Target, CRISPR type III-B/RAMP module-associated protein Cmr5: MGNLEMMINNVAFKIVKEIENMKKEEKEWKKYKNEIEKALGVLSNDGVYAYWVYCKSKEIDKIFIEKIEPLMKYTKTTLNDGSYEEYFQKLSNDINDLLFFKEILERTLILARYHAKALGDD

Starting minibinder: SLMSRLTRAERLFYKIRQNPKLRELFAGMTPEEIQIKILRAKAAGLFADDDDDDDDVIARIAA

Here is the predicted structure of the unmutated complex.
Amino acid sequence: MGNLEMMINNVAFKIVKEIENMKKEEKEWKKYKNEIEKALGVLSNDGVYAYWVYCKSKEIDKIFIEKIEPLMKYTKTTLNDGSYEEYFQKLSNDINDLLFFKEILERTLILARYHAKALGDD
Amino acid sequence: SLMSRLTRAERLFYKIRQNPKLRELFAGMTPEEIQIKILRAKAAGLFADDDDDDDDVIARIAA
Repeated sequence: MGNLEMMINNVAFKIVKEIENMKKEEKEWKKYKNEIEKALGVLSNDGVYAYWVYCKSKEIDKIFIEKIEPLMKYTKTTLNDGSYEEYFQKLSNDINDLLFFKEILERTLILARYHAKALGDD
Repeated sequence: SLMSRLTRAERLFYKIRQNPKLRELFAGMTPEEIQIKILRAKAAGLFADDDDDDDDVIARIAA
């Protein structure tokens, strides 16, 4: 567990770094910056599976699902063949594992939101 | 209890997936479709009465 806090920090920085790269490439970076707060709200109010559905529906999964993949190794649920749908379905069947993942993902997104303030509106 | 740590939306999704009789009310739906139906019901105010039993709310969502 000593590496968990480091992983949370690293994933949060990775999310913001990807949004920063989009800003440097003059892509739709503000959309993704704003989605940190919205996705966090869905996670907190509606749960992890709802977060997965939301991210896919908004087509933000490349950042908000793929970049948080390292957090999945801290759960008892295994990611097989890169199937995120299967992962989140299985996770939702184990309340202890689900609540743990929800907590670490919430902490990650809260930290990402804080760091994303540095991107500004420029 | 662990169930008390879930929001109502989370608890309903869990119950539907774990209870075959409740799952049967959503026959033919994928987990994604079930989740969407729960969220639409929440937006429509079906969760407003905290005293409602979860199974009764689930039945109303499925109707």

All structures and binding outcomes here are computed, not measured.

## Design 1

Binder Tyr14 packs against target Asn93 and Ile95; binder Arg17 touches target Gln89 and hydrogen-bonds to Asn93. Should p.Tyr14His/p.Arg17Leu be avoided?

Prediction: Yes, modelled binding drops, so the starting sequence remains the baseline. His14 keeps target Ile95 and hydrogen-bonds to Ser92's backbone, but Leu17 has no steady partner, which may explain the loss.

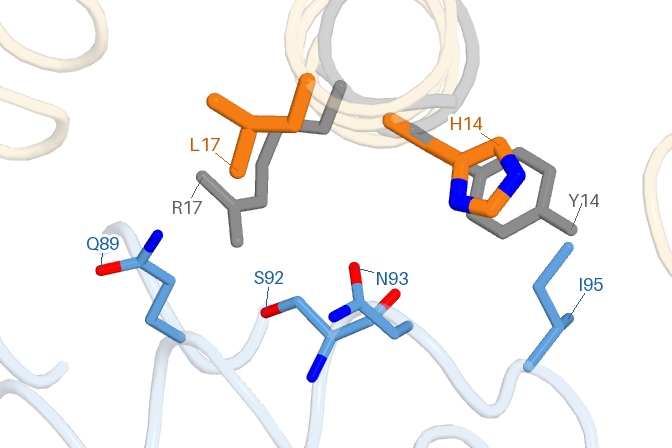
Swaps p.Tyr14His/p.Arg17Leu, old side chains gray and new orange, with target Gln89, Ser92, Asn93 and Ile95 in blue. Throughout, dashed lines are the polar contacts of just the one model drawn; a bond that most other predictions lack is treated as absent in the text.

## Design 2

Binder Arg5 rests on target Leu99, and binder Lys42 forms a salt bridge with target Asp46. Is p.Arg5Lys/p.Lys42Ala beneficial, detrimental or neutral?

Prediction: Strongly detrimental. No reliable complex emerges, perhaps partly because alanine cannot form the salt bridge.

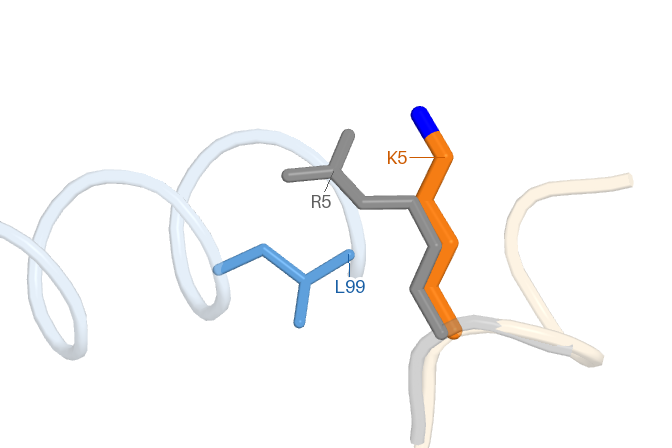
Swap p.Arg5Lys beside target Leu99.

## Design 3

Binder Phe13 contacts target Tyr49 and Ser92, while Arg5 and Arg17 cover target Leu99, Gln89 and Asn93. Would p.Arg5Glu/p.Phe13Leu/p.Arg17Gln be worth keeping?

Prediction: No, expected binding declines sharply. The binder's placement is uncertain; losing an aromatic ring and two positive charges could each contribute.

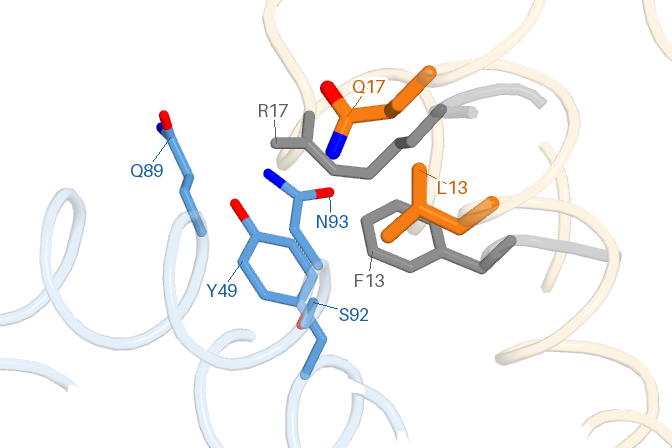
Swaps p.Phe13Leu/p.Arg17Gln with target Tyr49, Gln89, Ser92 and Asn93.

## Design 4

Binder Glu10 touches target Asp46 and Gly47 and pairs with Lys102; binder Phe13 and Pro31 share target Tyr49. Would p.Glu10Leu/p.Phe13Ala/p.Pro31Leu strengthen binding?

Prediction: No, computed binding weakens greatly. New contacts cannot be assigned, but the missing charge and ring are plausible causes.

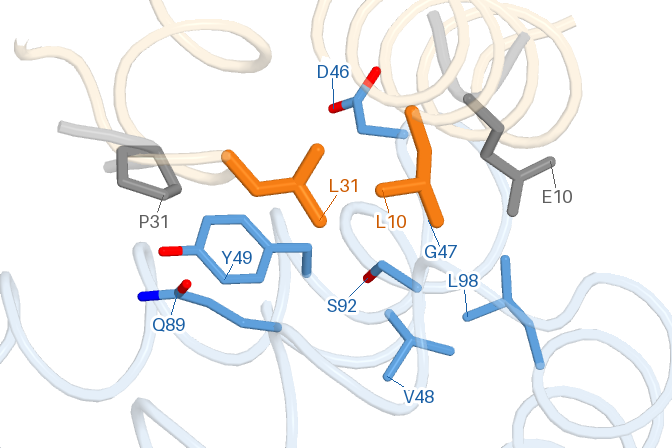
Swaps p.Glu10Leu/p.Pro31Leu overlaid on the baseline pose, near target Asp46, Gly47, Tyr49 and Gln89.

## Design 5

Binder Tyr14 and Arg17 both engage target Asn93. Should p.Tyr14His/p.Arg17Gln be avoided?

Prediction: Yes, predicted binding falls steeply, with no dependable arrangement. The shorter side chains may cover this patch poorly.

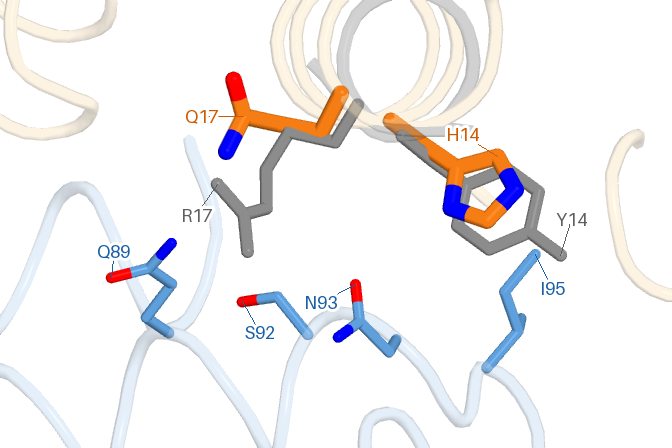
Swaps p.Tyr14His/p.Arg17Gln with target Gln89, Ser92, Asn93 and Ile95.

## Design 6

Binder Arg5 meets target Leu99, and Glu10 pairs with target Lys102. Which label fits p.Arg5Leu/p.Glu10Asp: beneficial, detrimental or neutral?

Prediction: Detrimental, by a wide margin. The binding geometry is unresolved. Aspartate keeps the charge but may lack the reach, though Leu5 could also be responsible.

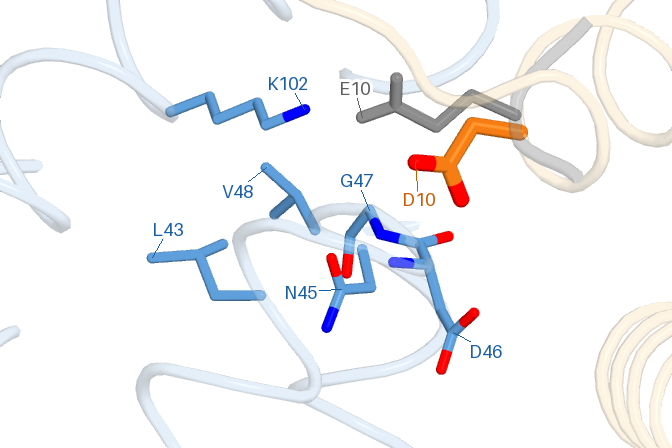
Swap p.Glu10Asp overlaid on the baseline pose, near target Asp46, Gly47 and Lys102.

## Design 7

Binder Arg5 and Lys42 contact target Leu99 and Asp46, respectively. If adopted, would p.Arg5Ile/p.Lys42Leu be worth keeping?

Prediction: No, modelled binding declines heavily, without a trustworthy pose. As in design 2, the swaps remove both the arginine and a salt bridge, and either may matter.

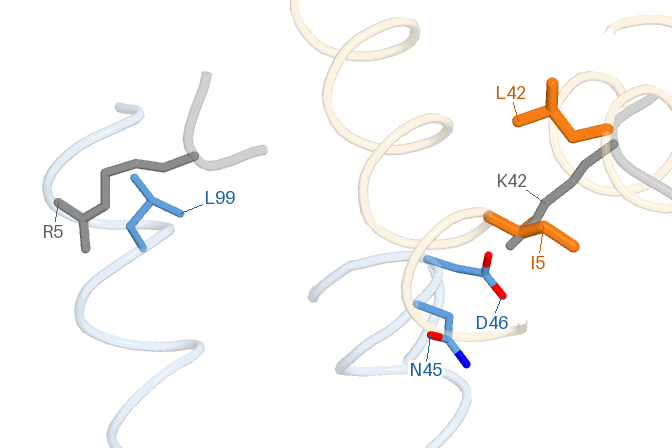
Swaps p.Arg5Ile/p.Lys42Leu overlaid on the baseline pose, near target Asn45, Asp46 and Leu99.

## Design 8

Binder Ala9 only grazes target Asn45 and Asp46; binder Asp49, in a loop, has no steady contact. Would p.Ala9Asn/p.Asp49Asn strengthen binding?

Prediction: Yes, expected binding is much stronger, and both swaps enter the baseline. Asn9 packs against target Asp46, while Asn49 remains unengaged. Binder Thr7 shifts its hydrogen bond from target Asn45's backbone to Asp46's, and binder Glu32 gains target Trp52 and Glu85. Removing a charge from the binder's aspartate-rich stretch might help, but neither swap is tested alone.

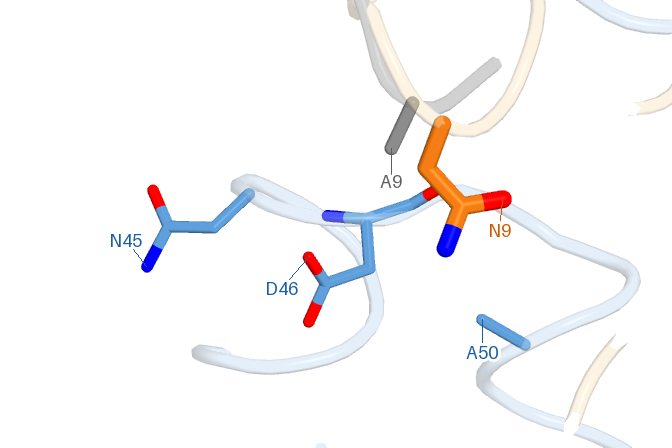
Swap p.Ala9Asn with target Asn45, Asp46 and Ala50.

## Design 9

Binder Leu6 sits against target Ile95 and Leu99, and binder Tyr14 shares that isoleucine. Should p.Leu6Tyr/p.Tyr14Phe be avoided?

Prediction: Yes, computed binding drops sharply, and no convincing complex forms. Tyr6 may be too bulky, or the lost hydroxyl at position 14 may matter.

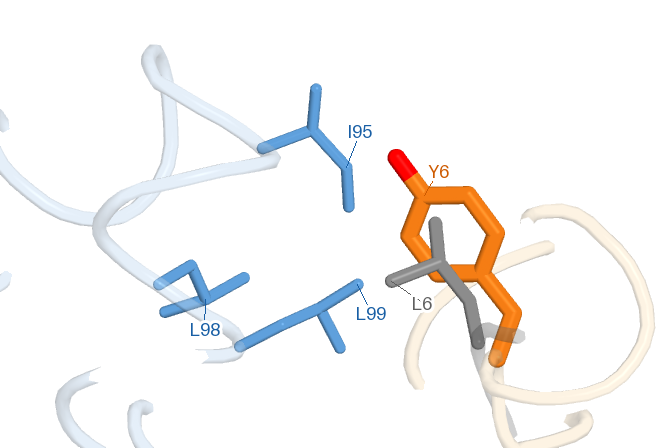
Swap p.Leu6Tyr with target Ile95, Leu98 and Leu99.

## Design 10

Binder Asn9 touches target Asp46, Ile16 has no steady partner, and Gln35 lies against target Tyr49, Ala50 and Val53. Is p.Asn9Ala/p.Ile16Thr/p.Gln35Met beneficial, detrimental or neutral?

Prediction: Beneficial; all three join the baseline. Ala9 and Met35 keep those partners, Thr16 gains none, and binder Thr7 returns to target Asn45's backbone. Methionine plausibly suits its largely nonpolar patch better than glutamine, though the credit cannot be divided. Asn9 appears dispensable.

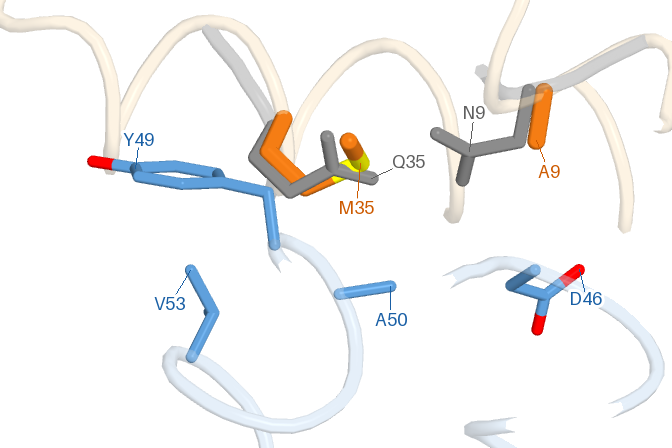
Swaps p.Asn9Ala/p.Gln35Met with target Asp46, Tyr49, Ala50 and Val53.

## Design 11

Binder Gln18 now just brushes target Asn93, and binder Ala27 makes no lasting contact. Would p.Gln18Asn/p.Ala27Lys be worth keeping?

Prediction: Not especially; predicted binding barely changes, so the baseline stands. Asn18 hydrogen-bonds to target Asn93, and Lys27 finds no partner. The bond may do little more than replace one with water.

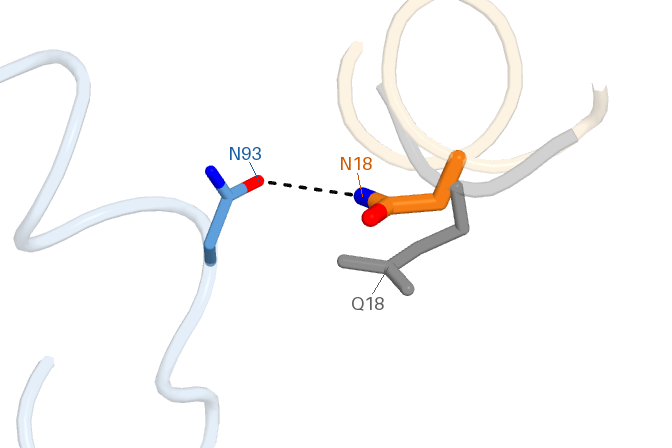
Swap p.Gln18Asn beside target Asn93.

## Design 12

Binder Arg17 engages target Gln89 and Asn93, and binder Gln18 skims the latter. Would p.Arg17Leu/p.Gln18Phe strengthen binding?

Prediction: No, modelled binding weakens greatly. Leu17 loses steady contact, and Phe18 hardly reaches target Ser92 and Asn93. This polar patch probably prefers side chains that can hydrogen-bond.

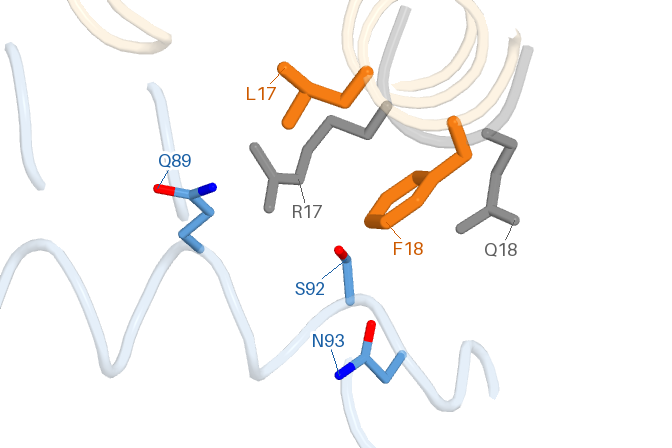
Swaps p.Arg17Leu/p.Gln18Phe with target Gln89, Ser92 and Asn93.

## Design 13

Binder Glu10 pairs with target Lys102, Phe13 contacts target Tyr49 and Ser92, and Arg17 bonds to target Asn93. Should p.Glu10Ser/p.Phe13Tyr/p.Arg17Gln be avoided?

Prediction: Yes, expected binding falls steeply. Ser10 hydrogen-bonds to target Asp46's backbone, Tyr13 keeps only target Tyr49, and Gln17 merely grazes target Asn93. New hydrogen bonds, including those from binder Thr7 and Gln18, apparently cannot offset the lost salt bridge and other contacts.

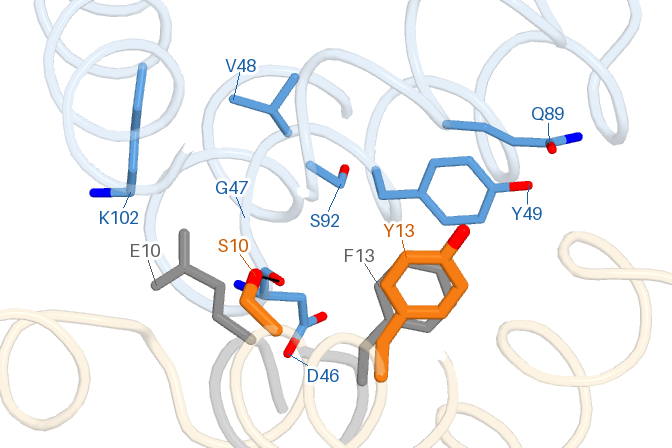
Swaps p.Glu10Ser/p.Phe13Tyr with target Asp46, Tyr49, Ser92 and Lys102.

## Design 14

Binder Leu6 covers target Ile95 and Leu99; binder Tyr14 covers target Asn93 and Ile95. Which label fits p.Leu6Trp/p.Tyr14Ser: beneficial, detrimental or neutral?

Prediction: Severely detrimental. The binder cannot be placed reliably. Tryptophan may crowd the patch, while serine offers little packing surface.

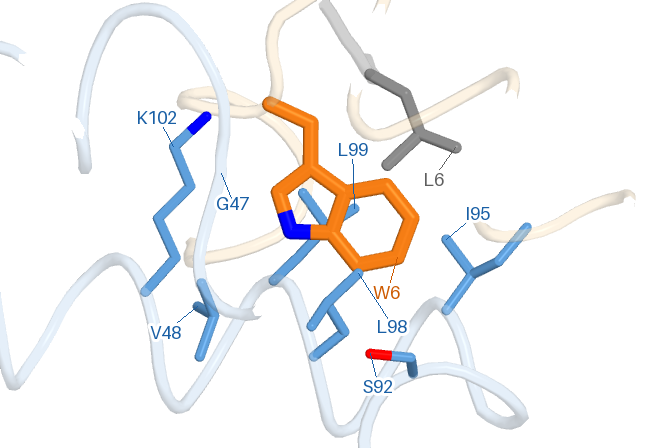
Swap p.Leu6Trp overlaid on the baseline pose, near target Ile95, Leu98 and Leu99.

## Design 15

Binder Gln18 lightly touches target Asn93. Binder Glu32 contacts target Tyr49, Val53 and Glu85, hydrogen-bonds to Trp52 and forms a salt bridge with Lys56. Would p.Gln18Asn/p.Glu32Val be worth keeping?

Prediction: Yes, computed binding improves, and both swaps enter the baseline. Asn18 hydrogen-bonds to target Asn93. Val32 loses the salt bridge but keeps its backbone hydrogen bond to target Tyr49 and its packing against Val53. Since design 11 also carries Asn18 and is neutral, valine is the likelier contributor, perhaps by relieving repulsion from target Glu85.

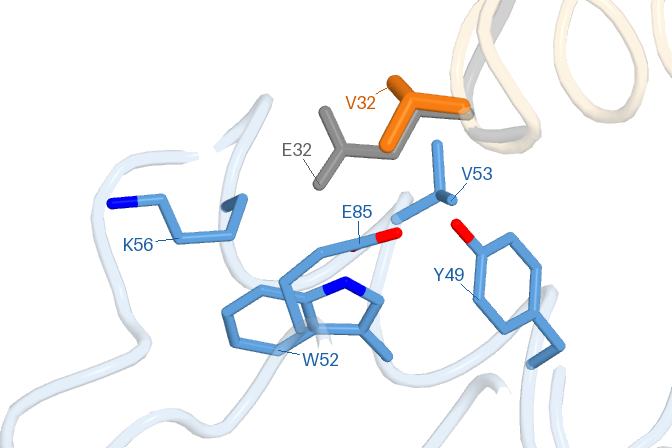
Swap p.Glu32Val with target Tyr49, Trp52, Val53, Lys56 and Glu85.

## Design 16

Binder Met35 covers target Tyr49, Ala50 and Val53, while Lys42 pairs with target Asp46. Would p.Met35Gly/p.Lys42Leu strengthen binding?

Prediction: No, predicted binding is far weaker. Gly35 scarcely reaches target Val53, and Leu42 has no steady partner. Lost packing, the missing salt bridge and glycine's tendency to loosen helices may all contribute.

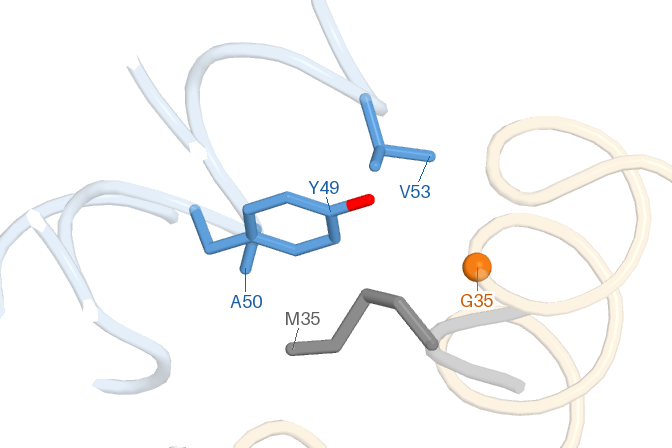
Swap p.Met35Gly with target Tyr49, Ala50 and Val53.

## Design 17

Binder Leu2 contacts target Ile95 and Asn96, Ala9 touches target Asp46, and Glu10 pairs with target Lys102. Should p.Leu2Lys/p.Ala9Gly/p.Glu10Leu be avoided?

Prediction: Yes, modelled binding drops sharply, leaving the pose uncertain. Possible causes include a charge beside nonpolar surface, a looser helix and the lost salt bridge.

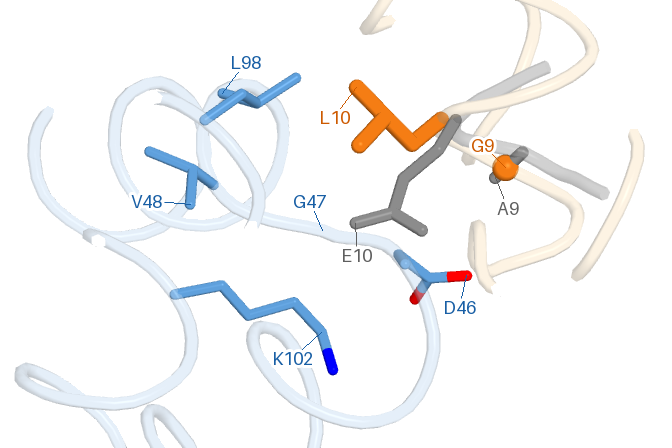
Swaps p.Ala9Gly/p.Glu10Leu with target Asp46, Gly47 and Lys102.

## What the predictions favor

The best overall is design 15, predicted to bind far better than the start. It carries p.Ile16Thr/p.Gln18Asn/p.Glu32Val/p.Gln35Met/p.Asp49Asn.

Final sequence: SLMSRLTRAERLFYKTRNNPKLRELFAGMTPVEIMIKILRAKAAGLFANDDDDDDDVIARIAA

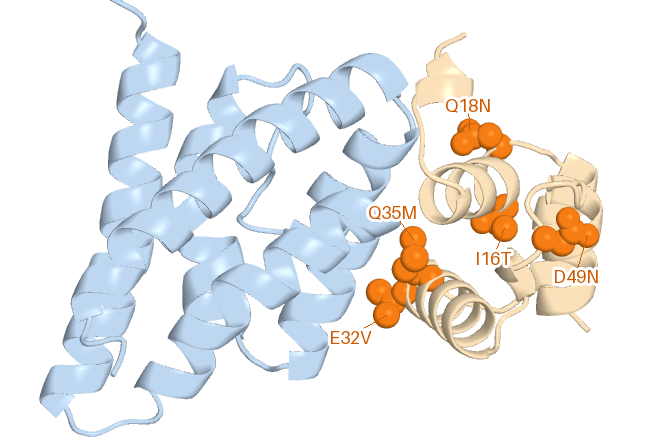
The final complex, target pale blue and binder pale orange, with side chains that differ from the start as orange spheres.

The predictions favor nonpolar side chains on two patches: binder Leu2, Met3 and Leu6 around target Ile95 and Leu99, and binder Phe13, Pro31, Val32, Met35, Ile36 and Leu39 across target Tyr49, Ala50 and Val53. Binder Arg5 adds packing against target Leu99, and Tyr14 against target Asn93 and Ile95.

They also favor matched charges, binder Glu10 with target Lys102 and binder Lys42 with target Asp46, along with hydrogen bonds from binder Thr7 to target Asn45 and from binder Arg17 and Asn18 to target Asn93.

Because swaps come in groups, rules for single positions remain inferences. The predictions argue against binder designs that put bulky rings at 6, shrink 13 or 14, strip the side chain from 35, or replace Arg5, Glu10, Arg17 or Lys42. An acid at 32, close to target Glu85, also appears less suitable than valine.